Client: How can an antibody grip a site made mostly of loops, where charged side chains, exposed backbone and greasy patches lie close together? The target is an ester cyclase from Katanobacteria.

Target: MEPEKLKGIIRSYIEAINKNDPRALDGFFAPNLRTHTLPTGYPRGTEGLKTLISTYQKAFTNFKLKVDDIITEGDTVVVLWSATGKHTDDFMGARATGSALSIAGCSVYKISRDGKITDHWNFINQLDVLKQLGVDVEELQRMPAFA

Starting Fv: VH: EVQLQQSGPELVKPGASVKMSCKASGYYILWYAMHWVKQKPGQGLEWIGYINLFYGKIKYNEKFKGKATLTSDKSSSTAYMELSSLTSEDSAVYYCARSSSMNYWGQGTLVTVSA VL: DIVMTQSPATLSVTPGDRVSLSCRASQSVKDHLHWYRQKSHESPRLLIKYAEFLESGIPSRFSGSGSGSDFTLSINSVEPEDVGVYYCQNDKNGLTTFGSGTKLEIK

Co-folded model of the target and the binder:
Amino acid sequence: MEPEKLKGIIRSYIEAINKNDPRALDGFFAPNLRTHTLPTGYPRGTEGLKTLISTYQKAFTNFKLKVDDIITEGDTVVVLWSATGKHTDDFMGARATGSALSIAGCSVYKISRDGKITDHWNFINQLDVLKQLGVDVEELQRMPAFA
Amino acid sequence: EVQLQQSGPELVKPGASVKMSCKASGYYILWYAMHWVKQKPGQGLEWIGYINLFYGKIKYNEKFKGKATLTSDKSSSTAYMELSSLTSEDSAVYYCARSSSMNYWGQGTLVTVSA
Amino acid sequence: DIVMTQSPATLSVTPGDRVSLSCRASQSVKDHLHWYRQKSHESPRLLIKYAEFLESGIPSRFSGSGSGSDFTLSINSVEPEDVGVYYCQNDKNGLTTFGSGTKLEIK
């Protein structure tokens, strides 16, 4: 598949996320979507990825992803993105603060010959997110991962 | 979809204790605080406290310290509230509600303390 | 403790009316002010968070305004389904307080 077509599919997917409507994501995923980086406690596959997206959208009012760059190699698409929003609900344990969020991250996709997403990875600087949301260093020592 | 299912009604005698449950589904209980709210018949809403397992925090409205005890069980995705030394003033509906925004609520547990 | 005062206590209206419900905090809560509706025999439902942000699935006839200590919930054209008790709530500093409520009735 041509690199520009692969990029076009992922740009449309990101635009669908920004519509803040779970049905807008229908049709982008292969039946057996493999999810590689979902947090502990999330379902796998399409259900889990939609849950992750909903988690951001519910925790951050006016949540918006911006594509900063897209790179392809074979059937793999790498997206460098930035995100903004207002922290108005719990996010991965962090209580709502009313603070503005501004973060960047990287997502990786594999796309089938019929244009469906077959694999998904997502990478963010989690400590930077927690810092922006006002999480104290002492509170990090109390997280279950340190017990 | 997120659902909070609370335990059934309780009829109890003054001086006793009662423990009610709020079973969560559709999300990972560790990621979201669980709040508890009291409503006496025909009256308004009164916040009791919350439990947040991610940071190991429990916070109580000062009025309910010593009255209410909040616990949870990660393996069953269930939050609990125990009320002690019951009086007629504790007769109310008790709600669980998820997260800072309280955007998901259980159906309520009616507690009736017979005088 | 922050005391939340709601007015009026009861409001009787005709469908189609524009209404405003008031909530006053005893000290500034900045924008940490949220609005709920409770219909008879139901759990409360979040309408507006952080003074002005409409919760997903809530009709656009609802809006919120204010900051600091004075807040308003507006319904620009009341419908029969809007009957219920409306509560404001602050959670500044992690301490949650509800107002006494405003009962909205249809004439």

Consultant: It must replace the water around polar groups while covering the nonpolar ones. All structures and outcomes here are predictions, with no measured affinities behind them. Numbering is sequential along each chain, and residues without a chain label are the target's.

Client: Step one makes heavy-chain A33T and F54M. The alanine's backbone hydrogen-bonds to Asp90; the phenylalanine contacts Met92, Gly93 and Met143.

Consultant: The modelled interface improves, making this the parent. Threonine adds a hydrogen bond to Asp90 and touches Arg95, while flexible methionine also reaches Pro144 and Phe146. Either could explain the gain.

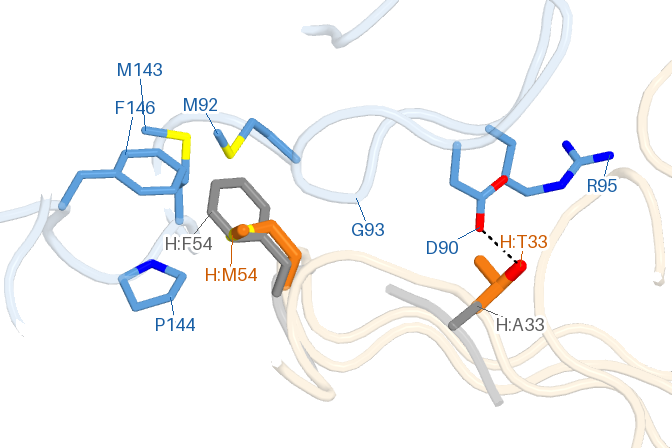
Heavy-chain A33T and F54M by Asp90, Met92 and Phe146, with old side chains gray, new ones orange and target residues blue. Here and below, any dashes link polar atoms that lie close in one sampled model; the text follows the consensus of the predictions, so the two can differ.

Client: What about heavy-chain Y55F with light-chain F53D? The tyrosine hydrogen-bonds to Met92 and Arg142 and touches Gly93, Val135, Glu139 and Met143. The phenylalanine rests on Thr61 and Lys86.

Consultant: The calculation strongly disfavors them. The new ring shifts to Leu130 and Lys131, and aspartate finds no lasting partner. Either the missing hydroxyl or the lost light-chain packing may be responsible.

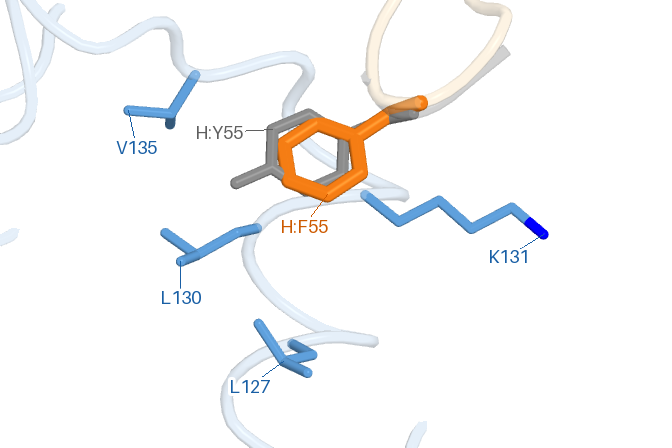
Heavy-chain Y55F near Leu130 and Lys131, with the old binder overlaid on the new pose.

Client: Next come heavy-chain N103H and light-chain H32D and K49L. Asparagine hydrogen-bonds to Asp89, histidine grazes Thr97 and Gly98, and lysine hydrogen-bonds to Thr88.

Consultant: The modelled interface deteriorates sharply, leaving no reliable placement. Leucine cannot replace lysine's hydrogen bond, though all three mutations remain suspects.

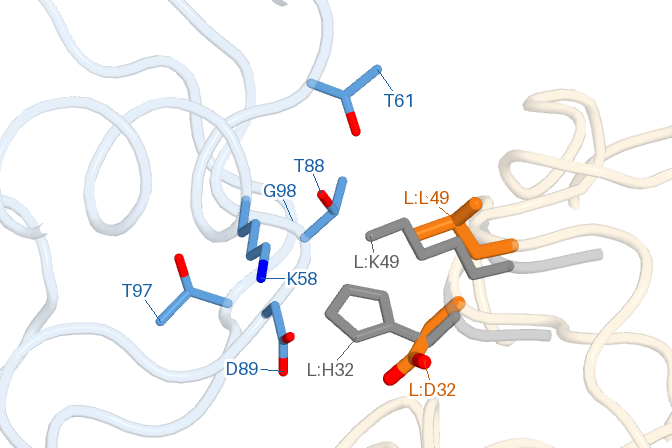
Light-chain K49L and H32D beside Thr88, Thr97 and Gly98.

Client: And heavy-chain Y55I with light-chain F53Y and D91F? Tyrosine and phenylalanine sit as before; the aspartate brushes Arg95.

Consultant: These are heavily disfavored. Isoleucine retains only Glu139 and Arg142, light-chain Tyr53 preserves the old contacts, and light-chain Phe91 makes no stable ones. Isoleucine probably covers too little surface.

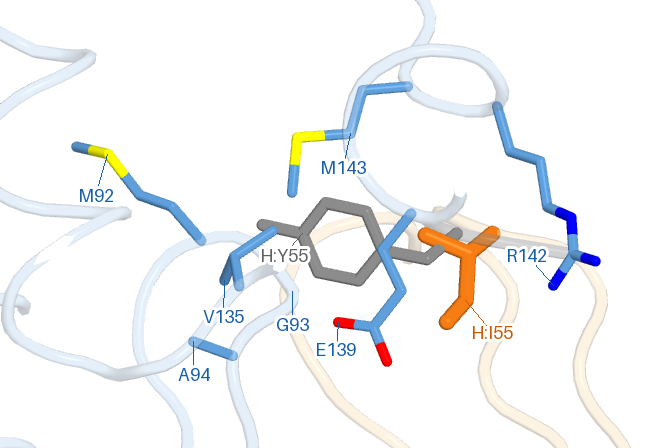
Heavy-chain Y55I amid Gly93, Val135, Glu139 and Arg142.

Client: Step five pairs heavy-chain S100H with light-chain K49T. Serine hydrogen-bonds to Asp90 and the Ala96 backbone, lysine to Thr88.

Consultant: The deterioration is large, and the binder's position becomes uncertain. Histidine may crowd the loop, or threonine may fall short of Thr88.

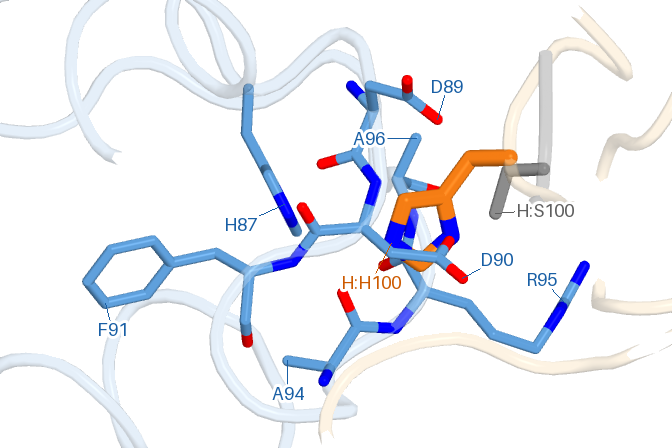
Heavy-chain S100H near Asp90 and Ala96, overlaid on the parent's pose.

Client: Suppose heavy-chain T33N joins light-chain F53D and D91V. Threonine engages Asp90 and Arg95, phenylalanine covers Thr61 and Lys86, and aspartate skims Arg95.

Consultant: The calculation goes firmly against this and yields no trustworthy arrangement. Asparagine might misplace the hydrogen-bond donor, but light-chain F53D is also shared with step two.

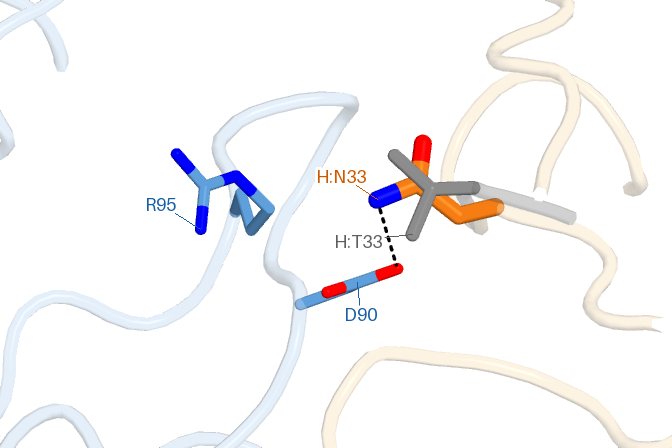
Heavy-chain T33N beside Asp90 and Arg95.

Client: How about heavy-chain W31V, Y32F and S99E? Tryptophan lies against Tyr42 and Met92, its backbone bonded to Gly93. Tyrosine touches Asp90, and serine hydrogen-bonds to Asp89.

Consultant: The modelled interface deteriorates badly, with no dependable pose. Glutamate plausibly repels both aspartates, and valine offers much less packing surface.

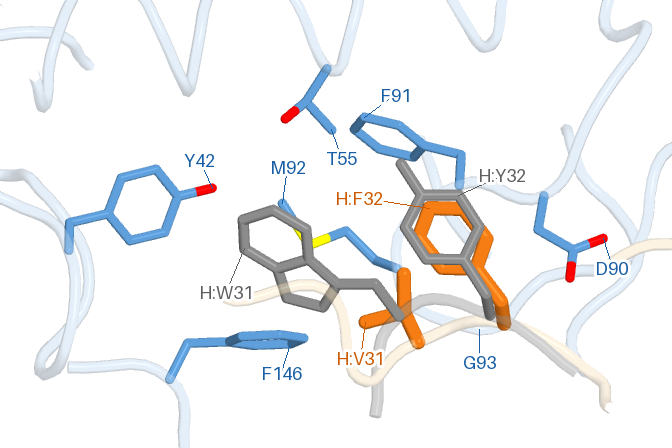
Heavy-chain W31V and Y32F near Tyr42, Asp90 and Met92, overlaid on the parent's pose.

Client: Step eight makes heavy-chain Y50L, where the ring contacts Arg95, and light-chain F53R, at Thr61 and Lys86.

Consultant: Both together are strongly disfavored, and no convincing complex emerges. Leucine gives up a ring suited to arginine's flat, charged tip, while the new arginine may repel Lys86.

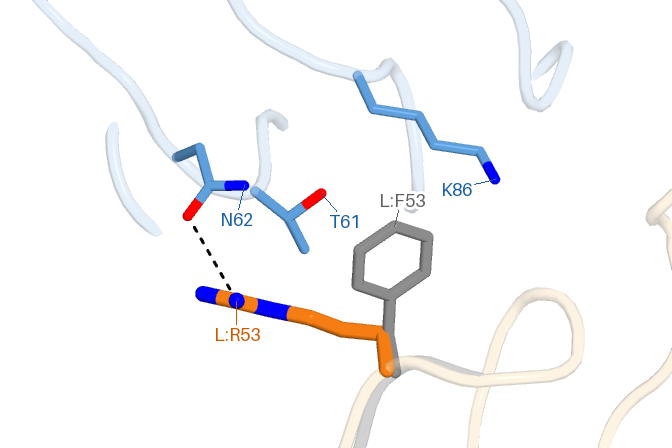
Light-chain F53R near Thr61 and Lys86.

Client: Then heavy-chain W31F, Y55F and S101I? Tryptophan contacts Tyr42 and Met92, tyrosine spans Met92 to Met143, and serine hydrogen-bonds to Asp89.

Consultant: The calculation favors this set, which becomes the parent. Heavy-chain Phe31 adds Phe146, and heavy-chain Phe55 stays on Gly93, Val135, Glu139 and Met143, so the hydroxyl is dispensable here. Isoleucine lies against Thr88 and Asp89, and heavy-chain Arg98 gains a salt bridge to Asp89. Better packing and charge pairing may outweigh the lost hydrogen bonds, though no mutation is isolated.

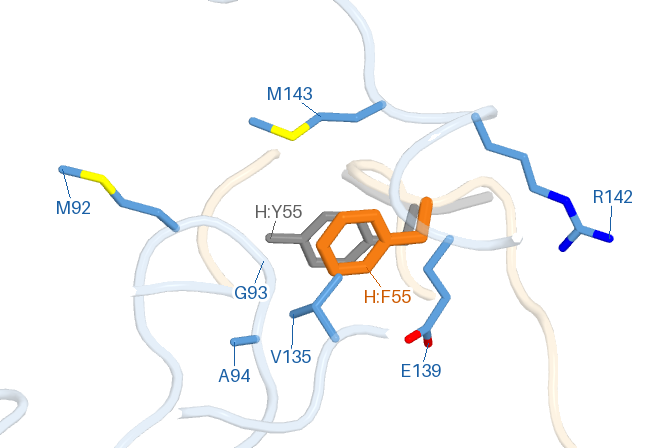
Heavy-chain Y55F among Gly93, Val135, Glu139 and Met143.

Client: Consider heavy-chain S100R and I101V with light-chain G94D. Serine hydrogen-bonds to Asp90, isoleucine covers Thr88 and Asp89, and glycine just reaches Arg95.

Consultant: The modelled interface deteriorates. Aspartate forms a salt bridge with Arg95, but the new arginine and heavy-chain Lys57 both lie near that positive charge, and valine loses Thr88. Those costs probably dominate.

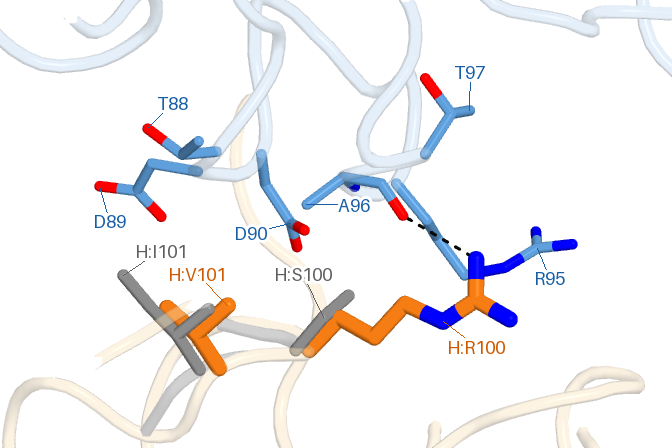
Heavy-chain S100R and I101V by Thr88, Asp90 and Arg95.

Client: What follows from heavy-chain F55I and light-chain K49L? The ring sits on the patch around Val135 and Met143, the lysine on Thr88.

Consultant: A steep deterioration, without a credible pose. Each substitution has appeared in a disfavored step, suggesting that ring, lysine or both matter.

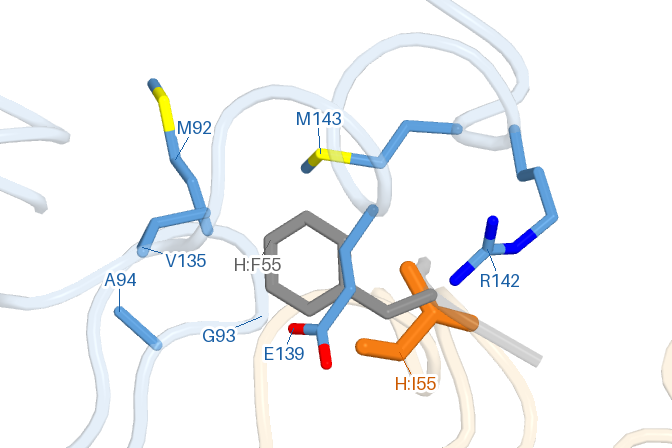
Heavy-chain F55I near Val135, Glu139 and Met143.

Client: Step twelve makes heavy-chain Y28E and F31W with light-chain Y50L. Respectively, the old residues contact Gly41 and Tyr42; Tyr42, Met92 and Phe146; and Lys86, Thr88 and Ala96 through Gly98, with hydrogen bonds to the target's backbone.

Consultant: This is disfavored. Glutamate makes no persistent contact, tryptophan trades Tyr42 and Phe146 for Thr55, and leucine keeps only Thr88 and Gly98. Light-chain Asp31 also loses its Lys86 salt bridge. Reduced aromatic coverage probably contributes.

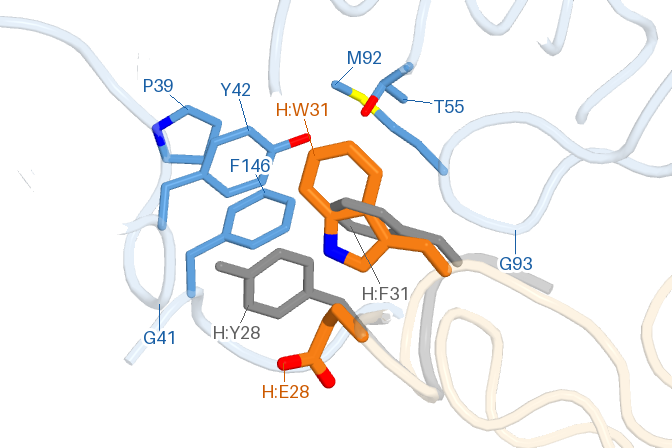
Heavy-chain F31W and Y28E near Gly41, Tyr42, Met92 and Phe146.

Client: And heavy-chain I101L with N103H? Isoleucine leans on Thr88 and Asp89, and asparagine hydrogen-bonds to Asp89.

Consultant: The modelled interface deteriorates greatly. Histidine keeps the hydrogen bond, but leucine scarcely meets Thr88, and heavy-chain Arg98 loses its salt bridge. Altered branching or histidine's bulk may unsettle the loop.

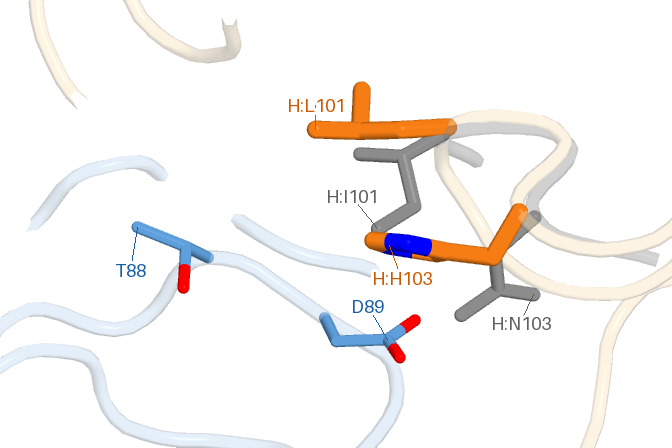
Heavy-chain I101L and N103H beside Thr88 and Asp89.

Client: What of light-chain Y50L and F53L? Tyrosine hydrogen-bonds to the Ala96 and Gly98 backbone and shares Lys86 with phenylalanine, which also touches Thr61.

Consultant: The calculation disfavors them by a wide margin. Light-chain Leu50 holds only Thr88, which light-chain Leu53 merely grazes. Leucines seem unable to replace the broad rings and the hydroxyl.

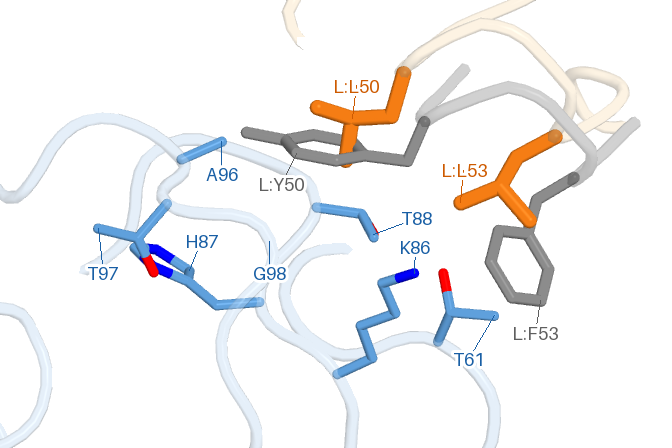
Light-chain Y50L and F53L near Thr61, Lys86, Thr88 and Gly98.

Client: Which design comes out best?

Consultant: The one from step nine, carrying heavy-chain W31F, A33T, F54M, Y55F and S101I. Its modelled interface is confidently placed and much improved over the start.

Final Fv: VH: EVQLQQSGPELVKPGASVKMSCKASGYYILFYTMHWVKQKPGQGLEWIGYINLMFGKIKYNEKFKGKATLTSDKSSSTAYMELSSLTSEDSAVYYCARSSIMNYWGQGTLVTVSA VL: DIVMTQSPATLSVTPGDRVSLSCRASQSVKDHLHWYRQKSHESPRLLIKYAEFLESGIPSRFSGSGSGSDFTLSINSVEPEDVGVYYCQNDKNGLTTFGSGTKLEIK

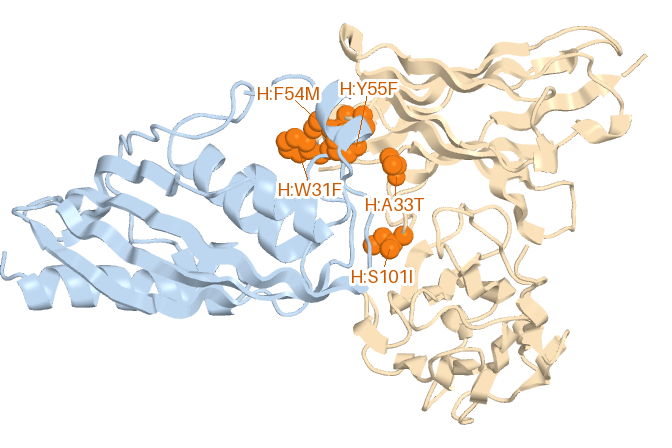
The final complex, with the target pale blue, the binder pale orange and changed side chains as orange spheres.

Client: So what does this target want?

Consultant: The predictions favor hydrogen-bond donors around Asp89 and Asp90: heavy-chain Thr33, Ser99, Ser100 and Asn103, with heavy-chain Arg98 supplying positive charge and Ile101 of that chain packing alongside. The patch around Met92 and Met143 suits nonpolar heavy-chain Phe31, Met54 and Phe55. Heavy-chain Tyr28 and Tyr50 provide rings for Tyr42 and Arg95. Around Lys86 and Thr88, the favored set is light-chain Asp31, Lys49, Tyr50 and Phe53.

Although mutations never appear singly, the predictions argue against replacing these rings with branched aliphatic residues, enlarging the serines at Asp90, or putting like charges beside Asp89, Lys86 or Arg95.